The nanobody in this study covered a patch of the bacterial 30S ribosomal protein S13 where helices and their connecting loops put hydrophobic side chains beside a pair of glutamates. All the structures and outcomes we will see came from model predictions, and none from an experiment.

The target sequence: MGAPPVLTLAERQAALIKATAARQERARVKEQIKKGVIPLNEVLESQSPAILKMRVKALLEAIPGVGVMRAATIMERIGISEKRRVKGLGAQQLAALKSEFGVNS

The starting nanobody, numbered sequentially along its chain: QVQLVESGGGLVQAEGSLRLSCLVSGDVPDIKSMGWYRQAPGKQREFVARIYVIGFTRYADSVRGRFTISKDNSKKTLYLQMGSLQPEDTAVYYCRLTARRSYWGQGTQVTVSS

Co-folded model of the target and the binder:
């Protein structure tokens, strides 16, 4: 009788697929920022759950010419904590980041 | 020459659905993104949705959850699936392709009656 519940196994498989897709999306977006194809401002406006969970530090460090030191300096000046995720940015912090890296129409 | 040709517009009742298509003819090197914009009478053209080559999408808040942008690279076609349409969605819808420069279509009229 004791076969595992089908819904539980299906839920595990769906979660793994979802987590893998989210990780791939984050990696692809960082690559596009590094290449200059997707500007930071577009990423900051995303409503994707995968993107909203990204660390702001990781996004800044993906920008060409913005390394660990420069990202840290910008974040300290604006008042963004090292562990801050995109979803946790306040309106003033978001505006300051957009001003720092320009506006895209 | 590069041309963008929209189709699929028309008259639909509120809560209805439409699917817009945008066919890209000609070759465009280094495409960055494609998207949809709309302009209602007397208003400025506004962003609706955008999709990047890698599939990253962005939507205007007013259409989030109701519209879906997608592309079919083999057919060189951009789509906008519009659901739960409201009279406020009435506008001319324009396809845009962004590469080294932007290309615009001529637009397709969407009219949503109450």
């Amino acid at each position: 009788m004791g076969a595992p519940p089908v819904l539980t196994l299906a839920e595990r498989q769906a979660a793994l697929i979802k987590a893998t897709a989210a990780r791939q999306e984050r990696a692809r977006v960082k690559e596009q920022i590094k290449k200059g194809v997707i500007p930071l401002n577009e990423v900051l406006e995303s409503q994707s759950p995968a993107i909203l969970k990204m660390r702001v530090k990781a996004l800044l460090e993906a920008i060409p010419g913005v390394g660990v030191m420069r990202a840290a300096t910008i974040m300290e000046r604006i008042g963004i904590s090292e562990k801050r995720r995109v979803k946790g940015l306040g309106a003033q912090q978001l505006a300051a980041l957009k001003s720092e890296f320009g506006v895209n129409s | 020459q590069v041309q963008l040709v929209e189709s699929g517009g028309g008259l639909v009742q509120a809560e209805g659905s439409l699917r817009l298509s945008c066919l890209v003819s000609g070759d465009v090197p280094d495409i960055k993104s494609m998207g949809w914009y709309r302009q209602a009478p007397g208003k400025q053209r506004e962003f609706v949705a955008r999709i990047y080559v890698i599939g990253f999408t962005r939507y205007a808040d007013s259409v989030r959850g109701r519209f879906t942008i997608s592309k079919d690279n083999s057919k060189k076609t951009l789509y906008l699936q519009m659901g739960s349409l409201q009279p406020e969605d009435t506008a001319v819808y324009y396809c845009r392709l962004t590469a080294r420069r932007s290309y615009w279509g001529q637009g397709t009229q969407v009219t949503v009656s109450s």

At the start, the binder's CDR2 made most of the contacts. Its Ile54 and Phe56 lay against a largely hydrophobic stretch that included the target's Val29 and Ile38, while its Arg50, Tyr52 and Arg58 converged on the target's Glu42. We will compare each mutant with the parent sequence, meaning the best design up to that point. Substitutions are always in the binder.

## Met34Leu/Arg58Tyr

Met34, in CDR1, had no steady contact with the target. Arg58 formed a salt bridge with the target's Glu42 and rested against Glu45. Predicted binding by the Met34Leu/Arg58Tyr mutant far surpassed that of the starting design, and it became the parent sequence.

Leu34 also made no steady contact, while Tyr58 packed against both glutamates and hydrogen-bonded to Glu45. In the binder's framework, Arg64 gained a salt bridge to Glu45, and Asp61 came close to that same negative charge. The binder's Phe56 reached the target's Val43, and its Lys32 lost touch with Val37. A ring may have suited position 58, but we cannot divide the credit between the two substitutions.

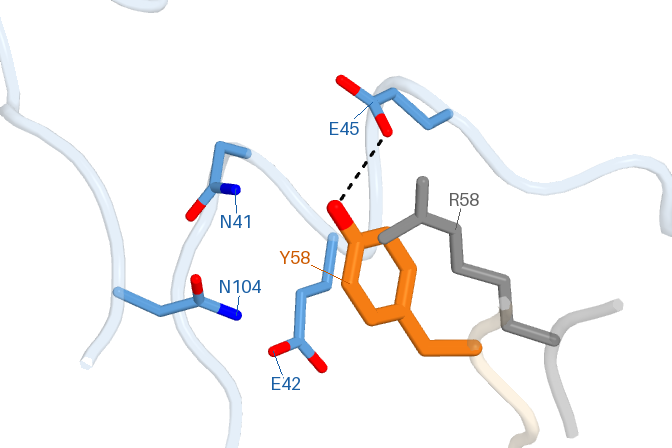
Arg58Tyr near the target's Glu42 and Glu45, with the old side chain in gray, the new one in orange and target residues in blue. Each close-up shows one of several predicted models, with close polar atoms joined by dashes; the text counts only contacts that most of the models share.

## Phe56Tyr

Phe56 sat against the target's Ile38, Glu42, Val43 and Ser46. With Phe56Tyr, predicted affinity was greatly diminished relative to the parent sequence. The model could not place the mutant with confidence. Tyrosine adds only a hydroxyl, which perhaps lacked room or a hydrogen-bonding partner in this partly hydrophobic site.

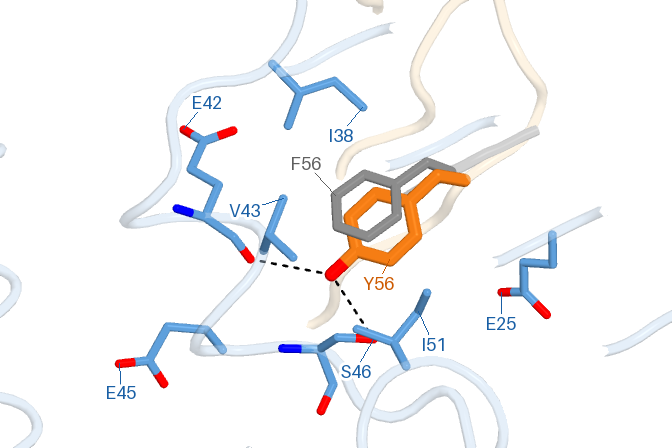
Phe56Tyr with the target's Ile38, Glu42, Val43 and Ser46.

## Phe56Gly

Here the same ring, with its contacts from Ile38 to Ser46 on the target, was removed altogether. Phe56Gly was worth a look, because it severely impaired predicted binding. No reliable pose emerged. Glycine would leave the hydrophobic surface uncovered and might also loosen CDR2.

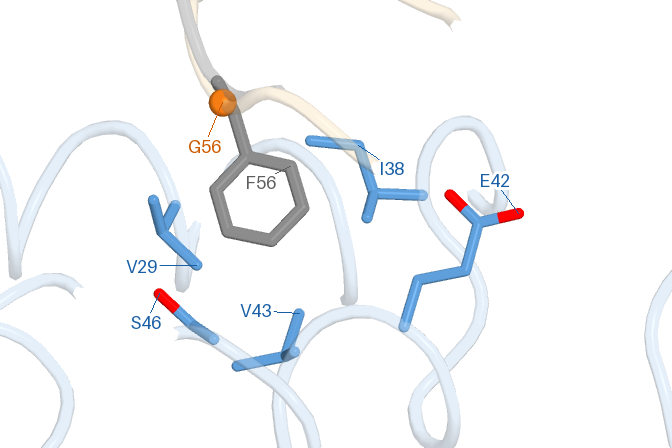
Phe56Gly laid onto the parent's pose, near the target's Val29, Ile38 and Val43.

## Tyr58His

Tyr58 lay against the target's Glu42 and Glu45, with a hydrogen bond to the latter. Against the target, the Tyr58His form was predicted to perform better than the parent sequence, and it took over that role.

His58 still packed against both glutamates, though without the hydrogen bond. A smaller polar ring may have fitted this acidic surface more comfortably, but the contacts alone did not explain the gain.

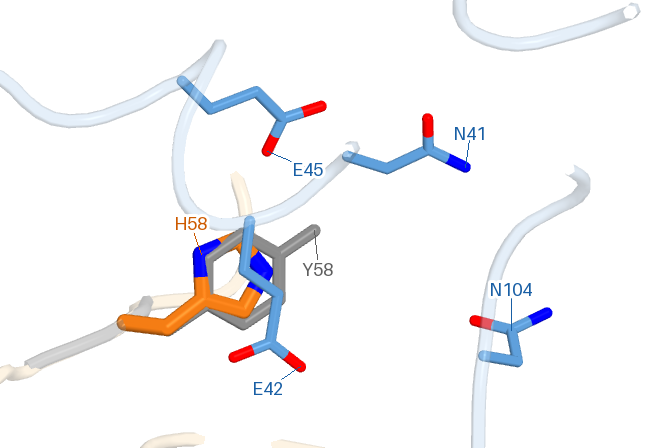
Tyr58His beside the target's Glu42 and Glu45.

## Phe56Ile

In the new parent, Phe56 still touched the target's Ile38, Glu42, Val43 and Ser46. Per the model, binding after Phe56Ile moved downward.

Ile56 kept Ile38 and Val43 and reached Ile51, but gave up Glu42 and Ser46. The binder's His58 gained a hydrogen bond to Glu45, and its Asp61 was no longer close to that glutamate. Those apparent benefits did not compensate, which suggested that the broad, flat ring offered something beyond hydrophobicity.

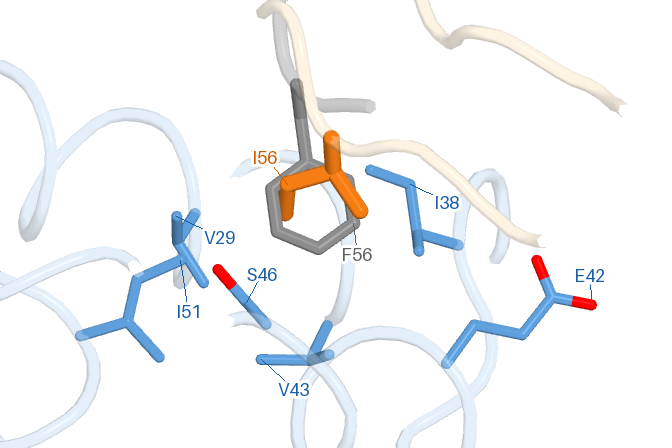
Phe56Ile among the target's Ile38, Val43, Ser46 and Ile51.

## Lys32Gln

Lys32, in CDR1, leaned on the target's Val37 in this parent. Predicted binding by the Lys32Gln mutant trailed far behind that of the parent sequence. Its pose was uncertain. Lysine's long hydrocarbon stem or its charge may have mattered, though one contact hardly accounted for so large a loss.

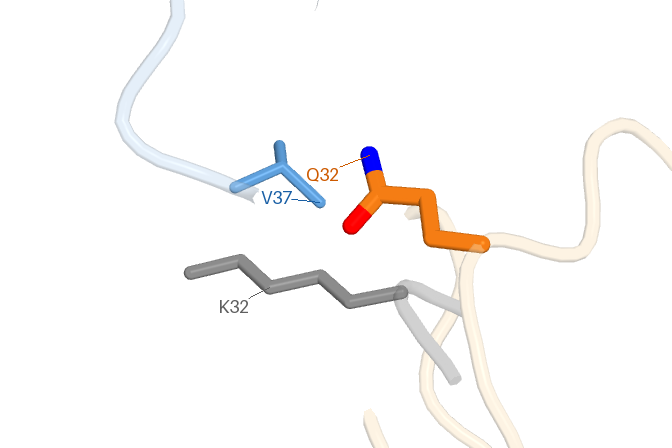
Lys32Gln beside the target's Val37.

## Tyr52Val/His58Thr

Tyr52 packed against the target's Val37, Ile38 and Glu42 and hydrogen-bonded to Glu42, while His58 touched both glutamates. With Tyr52Val/His58Thr, predicted affinity fell sharply, and the model found no convincing arrangement. Two rings had become short, branched side chains that probably covered less surface, and either change could have been responsible.

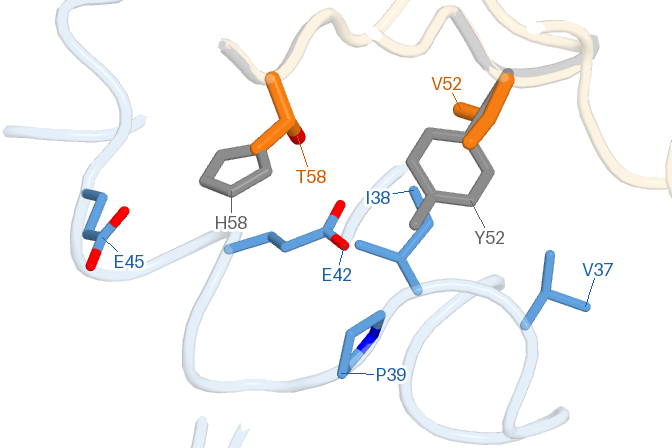
Tyr52Val/His58Thr laid onto the parent's pose, near the target's Val37, Ile38, Glu42 and Glu45.

## Lys32Arg/Tyr52Phe

Both original residues touched the target's Val37, and Tyr52 also met Ile38 and offered its hydroxyl to Glu42. Lys32Arg/Tyr52Phe deserved a look, because it badly impaired predicted binding. Conservative as the pair seemed, it left no dependable pose. Losing the hydroxyl was a plausible cause, although the bulkier arginine could also have interfered.

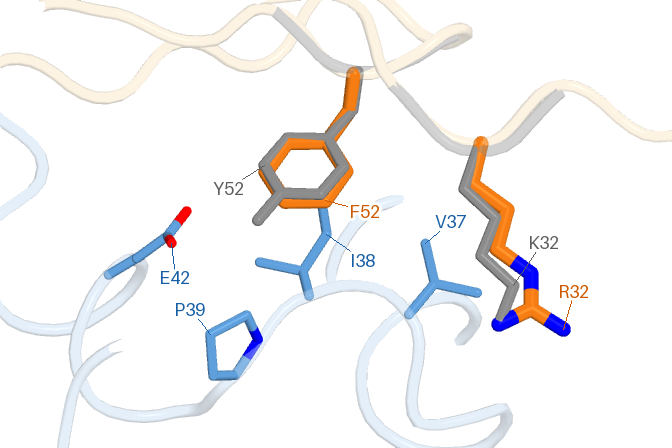
Lys32Arg/Tyr52Phe laid onto the parent's pose, near the target's Val37, Ile38 and Glu42.

## Tyr52Ala/Phe56Ile

These two binder rings shared the target's Ile38 and Glu42. The Tyr52Ala/Phe56Ile form was expected to perform far worse than the parent sequence, and it could not be positioned reliably. Phe56Ile alone had cost less and kept a pose, so trimming Tyr52 to a methyl group probably deepened the loss.

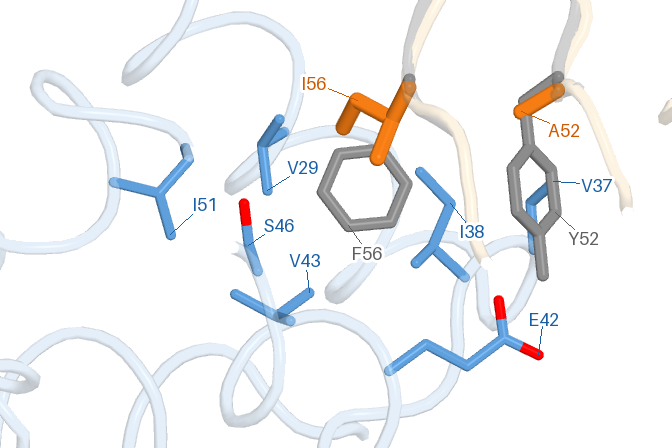
Tyr52Ala/Phe56Ile laid onto the parent's pose, near the target's Val37, Ile38, Glu42 and Val43.

## Lys32Ile/Phe56Leu

Lys32 rested on the target's Val37, and Phe56 spanned Ile38, Glu42, Val43 and Ser46. Per the model, binding after Lys32Ile/Phe56Leu moved steeply downward.

Ile32 only grazed Val37, which the binder's Tyr52 also stopped touching, and Leu56 held just Ile38 and Val43. His58 again gained a hydrogen bond to Glu45. Thinner packing at both sites likely outweighed it, though neither substitution was tested alone.

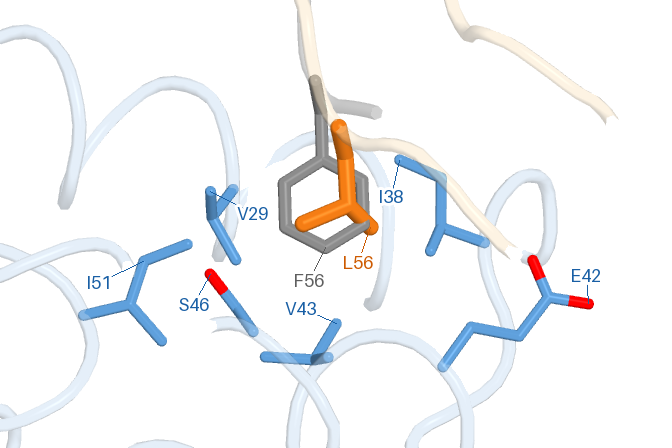
Phe56Leu with the target's Ile38, Glu42, Val43 and Ser46.

## Tyr52Phe/Ile54Thr

Tyr52 supplied its hydrogen bond to the target's Glu42, and Ile54 nestled against Arg28, Val29, Gln32 and Ile38. Computed binding by the Tyr52Phe/Ile54Thr mutant fell far short of the parent's, with no trustworthy pose. The pair removed a hydroxyl from beside a carboxylate and put one on a largely hydrophobic contact, and either could have been costly.

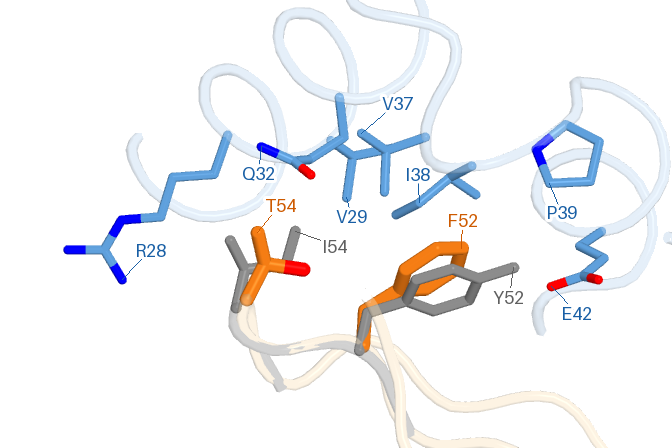
Tyr52Phe/Ile54Thr laid onto the parent's pose, near the target's Arg28, Val29, Gln32, Ile38 and Glu42.

## Phe56His/His58Arg

Phe56 covered the target's Ile38 and Val43, and His58 lay along Glu42 and Glu45. With Phe56His/His58Arg, modelled affinity was much diminished, and the placement became uncertain. Arginine at 58 had been compatible with a pose in the starting design, so suspicion fell more on the polar ring at 56, without settling the matter.

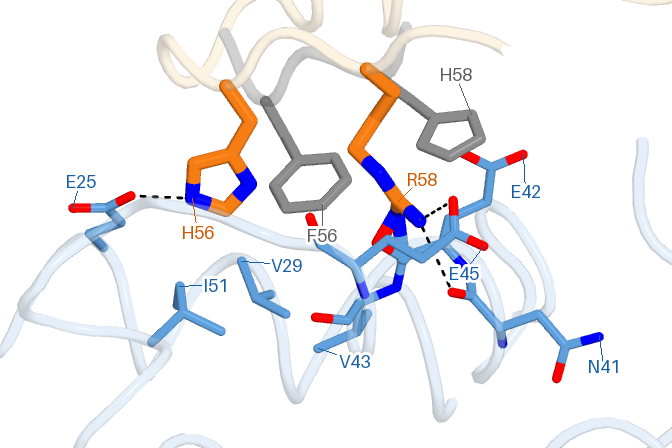
Phe56His/His58Arg near the target's Val29, Glu42, Val43 and Glu45.

## His58Glu/Arg96Leu

His58 contacted the target's two glutamates, whereas Arg96, in CDR3, merely brushed Ser105. His58Glu/Arg96Leu merited a look, because it greatly weakened predicted binding. The model settled on no clear pose. A carboxylate beside Glu42 and Glu45 would be expected to repel them, although losing Arg96 may have contributed too.

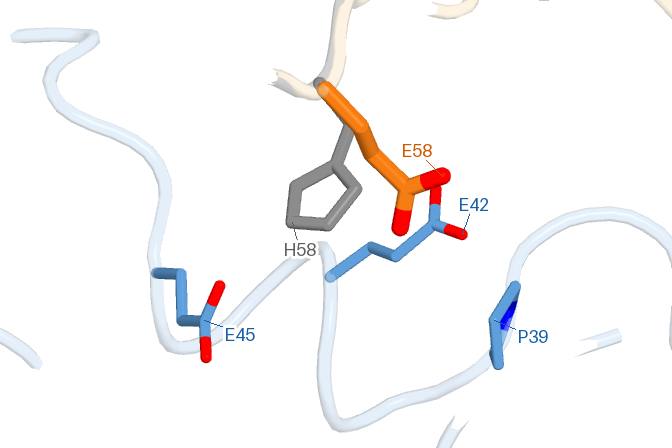
His58Glu laid onto the parent's pose, beside the target's Glu42 and Glu45.

## Ile54Val/Arg101Ser

Ile54 touched the target's Arg28, Val29, Gln32 and Ile38, while Arg101, in CDR3, had no lasting contact. Against the target, the Ile54Val/Arg101Ser form performed far worse than the parent sequence in the prediction, and its pose was unresolved. Valine is just one carbon smaller, so either the fit at 54 was exacting or Arg101 mattered in a way the contacts did not show.

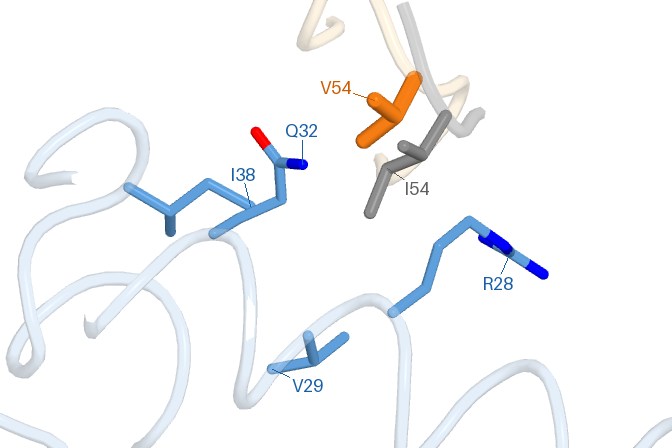
Ile54Val with the target's Arg28, Val29, Gln32 and Ile38.

## Arg50Asn/Ile54Phe

Arg50 made a salt bridge with the target's Glu42, and Ile54 occupied the site around Val29. Per the model, binding after Arg50Asn/Ile54Phe dropped a long way, leaving no credible pose. Neutral asparagine could not replace the salt bridge, and phenylalanine may have crowded its site, but the effects were not separated.

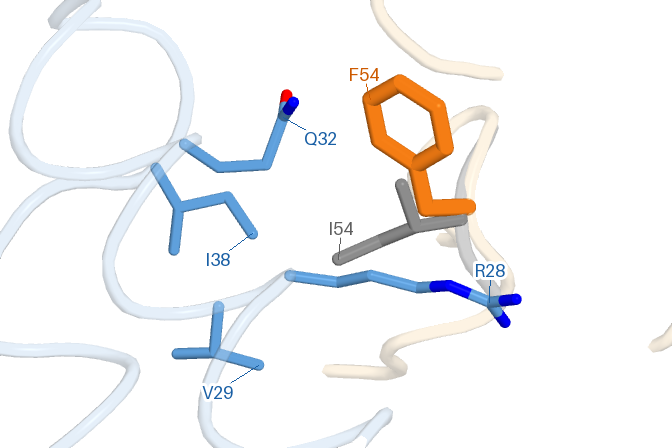
Ile54Phe laid onto the parent's pose, near the target's Arg28, Val29, Gln32 and Ile38.

## Tyr52Ile

This mutant changed only Tyr52, with its packing on the target's Val37 and Ile38 and its hydrogen bond to Glu42. Predicted binding by Tyr52Ile lagged far behind that of the parent sequence. The model could not dock it confidently. Isoleucine offered neither ring nor hydroxyl, so hydrophobicity alone was apparently insufficient.

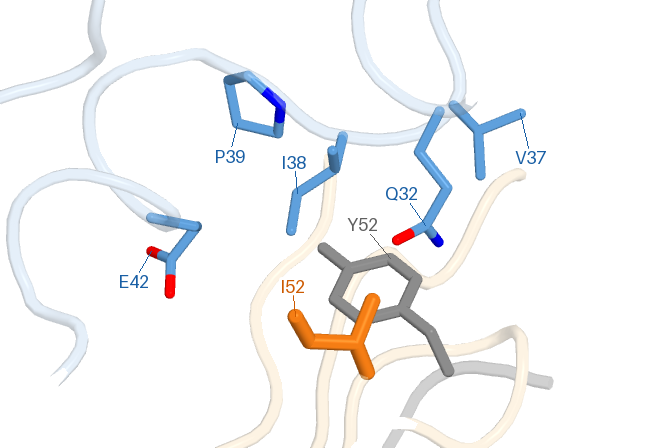
Tyr52Ile near the target's Val37, Ile38 and Glu42.

## Tyr52Trp

The same tyrosine, spanning the target's Val37, Ile38 and Glu42, now gave way to a larger ring. With Tyr52Trp, predicted affinity was heavily reduced, again without a reliable pose. Tryptophan can donate a hydrogen bond, but from a different position, so the site seemed to require tyrosine's particular size and geometry.

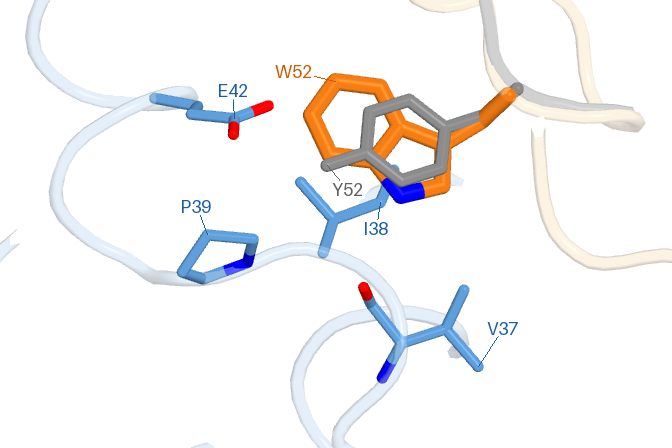
Tyr52Trp laid onto the parent's pose, near the target's Val37, Ile38 and Glu42.

## Tyr52Ala/His58Arg

Tyr52 and His58 both packed against the target's Glu42, with the tyrosine also hydrogen-bonding to it. Tyr52Ala/His58Arg was worth a look, because it strongly impaired predicted binding. No well-defined complex emerged. Any attraction between arginine and the glutamates apparently could not replace the tyrosine, and the change at 58 may have carried its own cost.

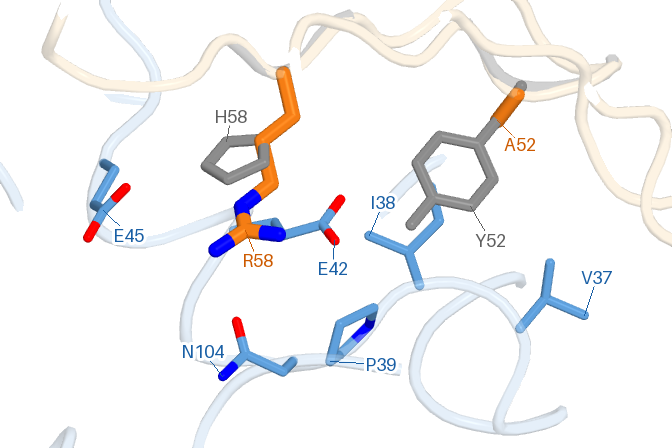
Tyr52Ala/His58Arg laid onto the parent's pose, near the target's Val37, Ile38, Glu42 and Glu45.

## What the target asked of a binder

The best design overall was Met34Leu/Arg58His. It was predicted to bind far better than the starting nanobody, with moderate confidence in the modelled interface.

Its sequence: QVQLVESGGGLVQAEGSLRLSCLVSGDVPDIKSLGWYRQAPGKQREFVARIYVIGFTHYADSVRGRFTISKDNSKKTLYLQMGSLQPEDTAVYYCRLTARRSYWGQGTQVTVSS

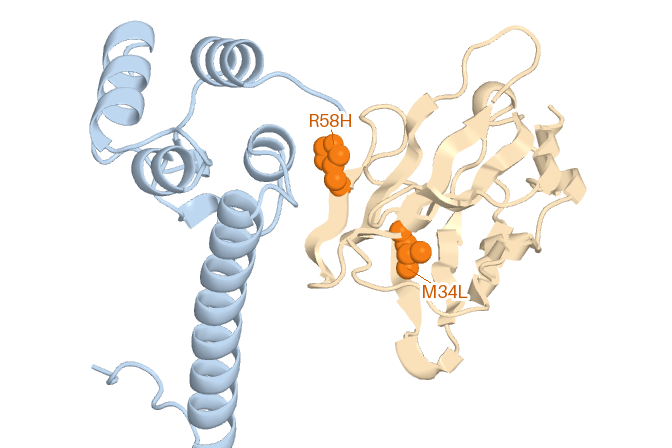
The final complex, with the target in pale blue, the binder in pale orange and the side chains that differ from the start as orange spheres.

The predictions favored an interface carried by the binder's CDR2. Position 52 called for tyrosine, whose ring covered the target's Val37 and Ile38 while its hydroxyl reached Glu42. Position 56 called for phenylalanine, a flat, nonpolar ring over Ile38 and Val43. At 58, beside Glu42 and Glu45, histidine was preferred to tyrosine, even without a hydrogen bond.

Around that core, the predictions favored keeping the binder's Lys32 on Val37. They also supported keeping Ile54 against Val29 and Arg50 paired with Glu42, though those two were changed only alongside other substitutions. The binder's Arg64 formed a salt bridge with Glu45, but its importance went untested.

What to avoid, on these predictions, was exchanging the ring at 52 or 56 for a smaller or aliphatic side chain, enlarging the ring at 52, adding polarity at 56 and, more tentatively, putting a negative charge at 58 beside the target's glutamates.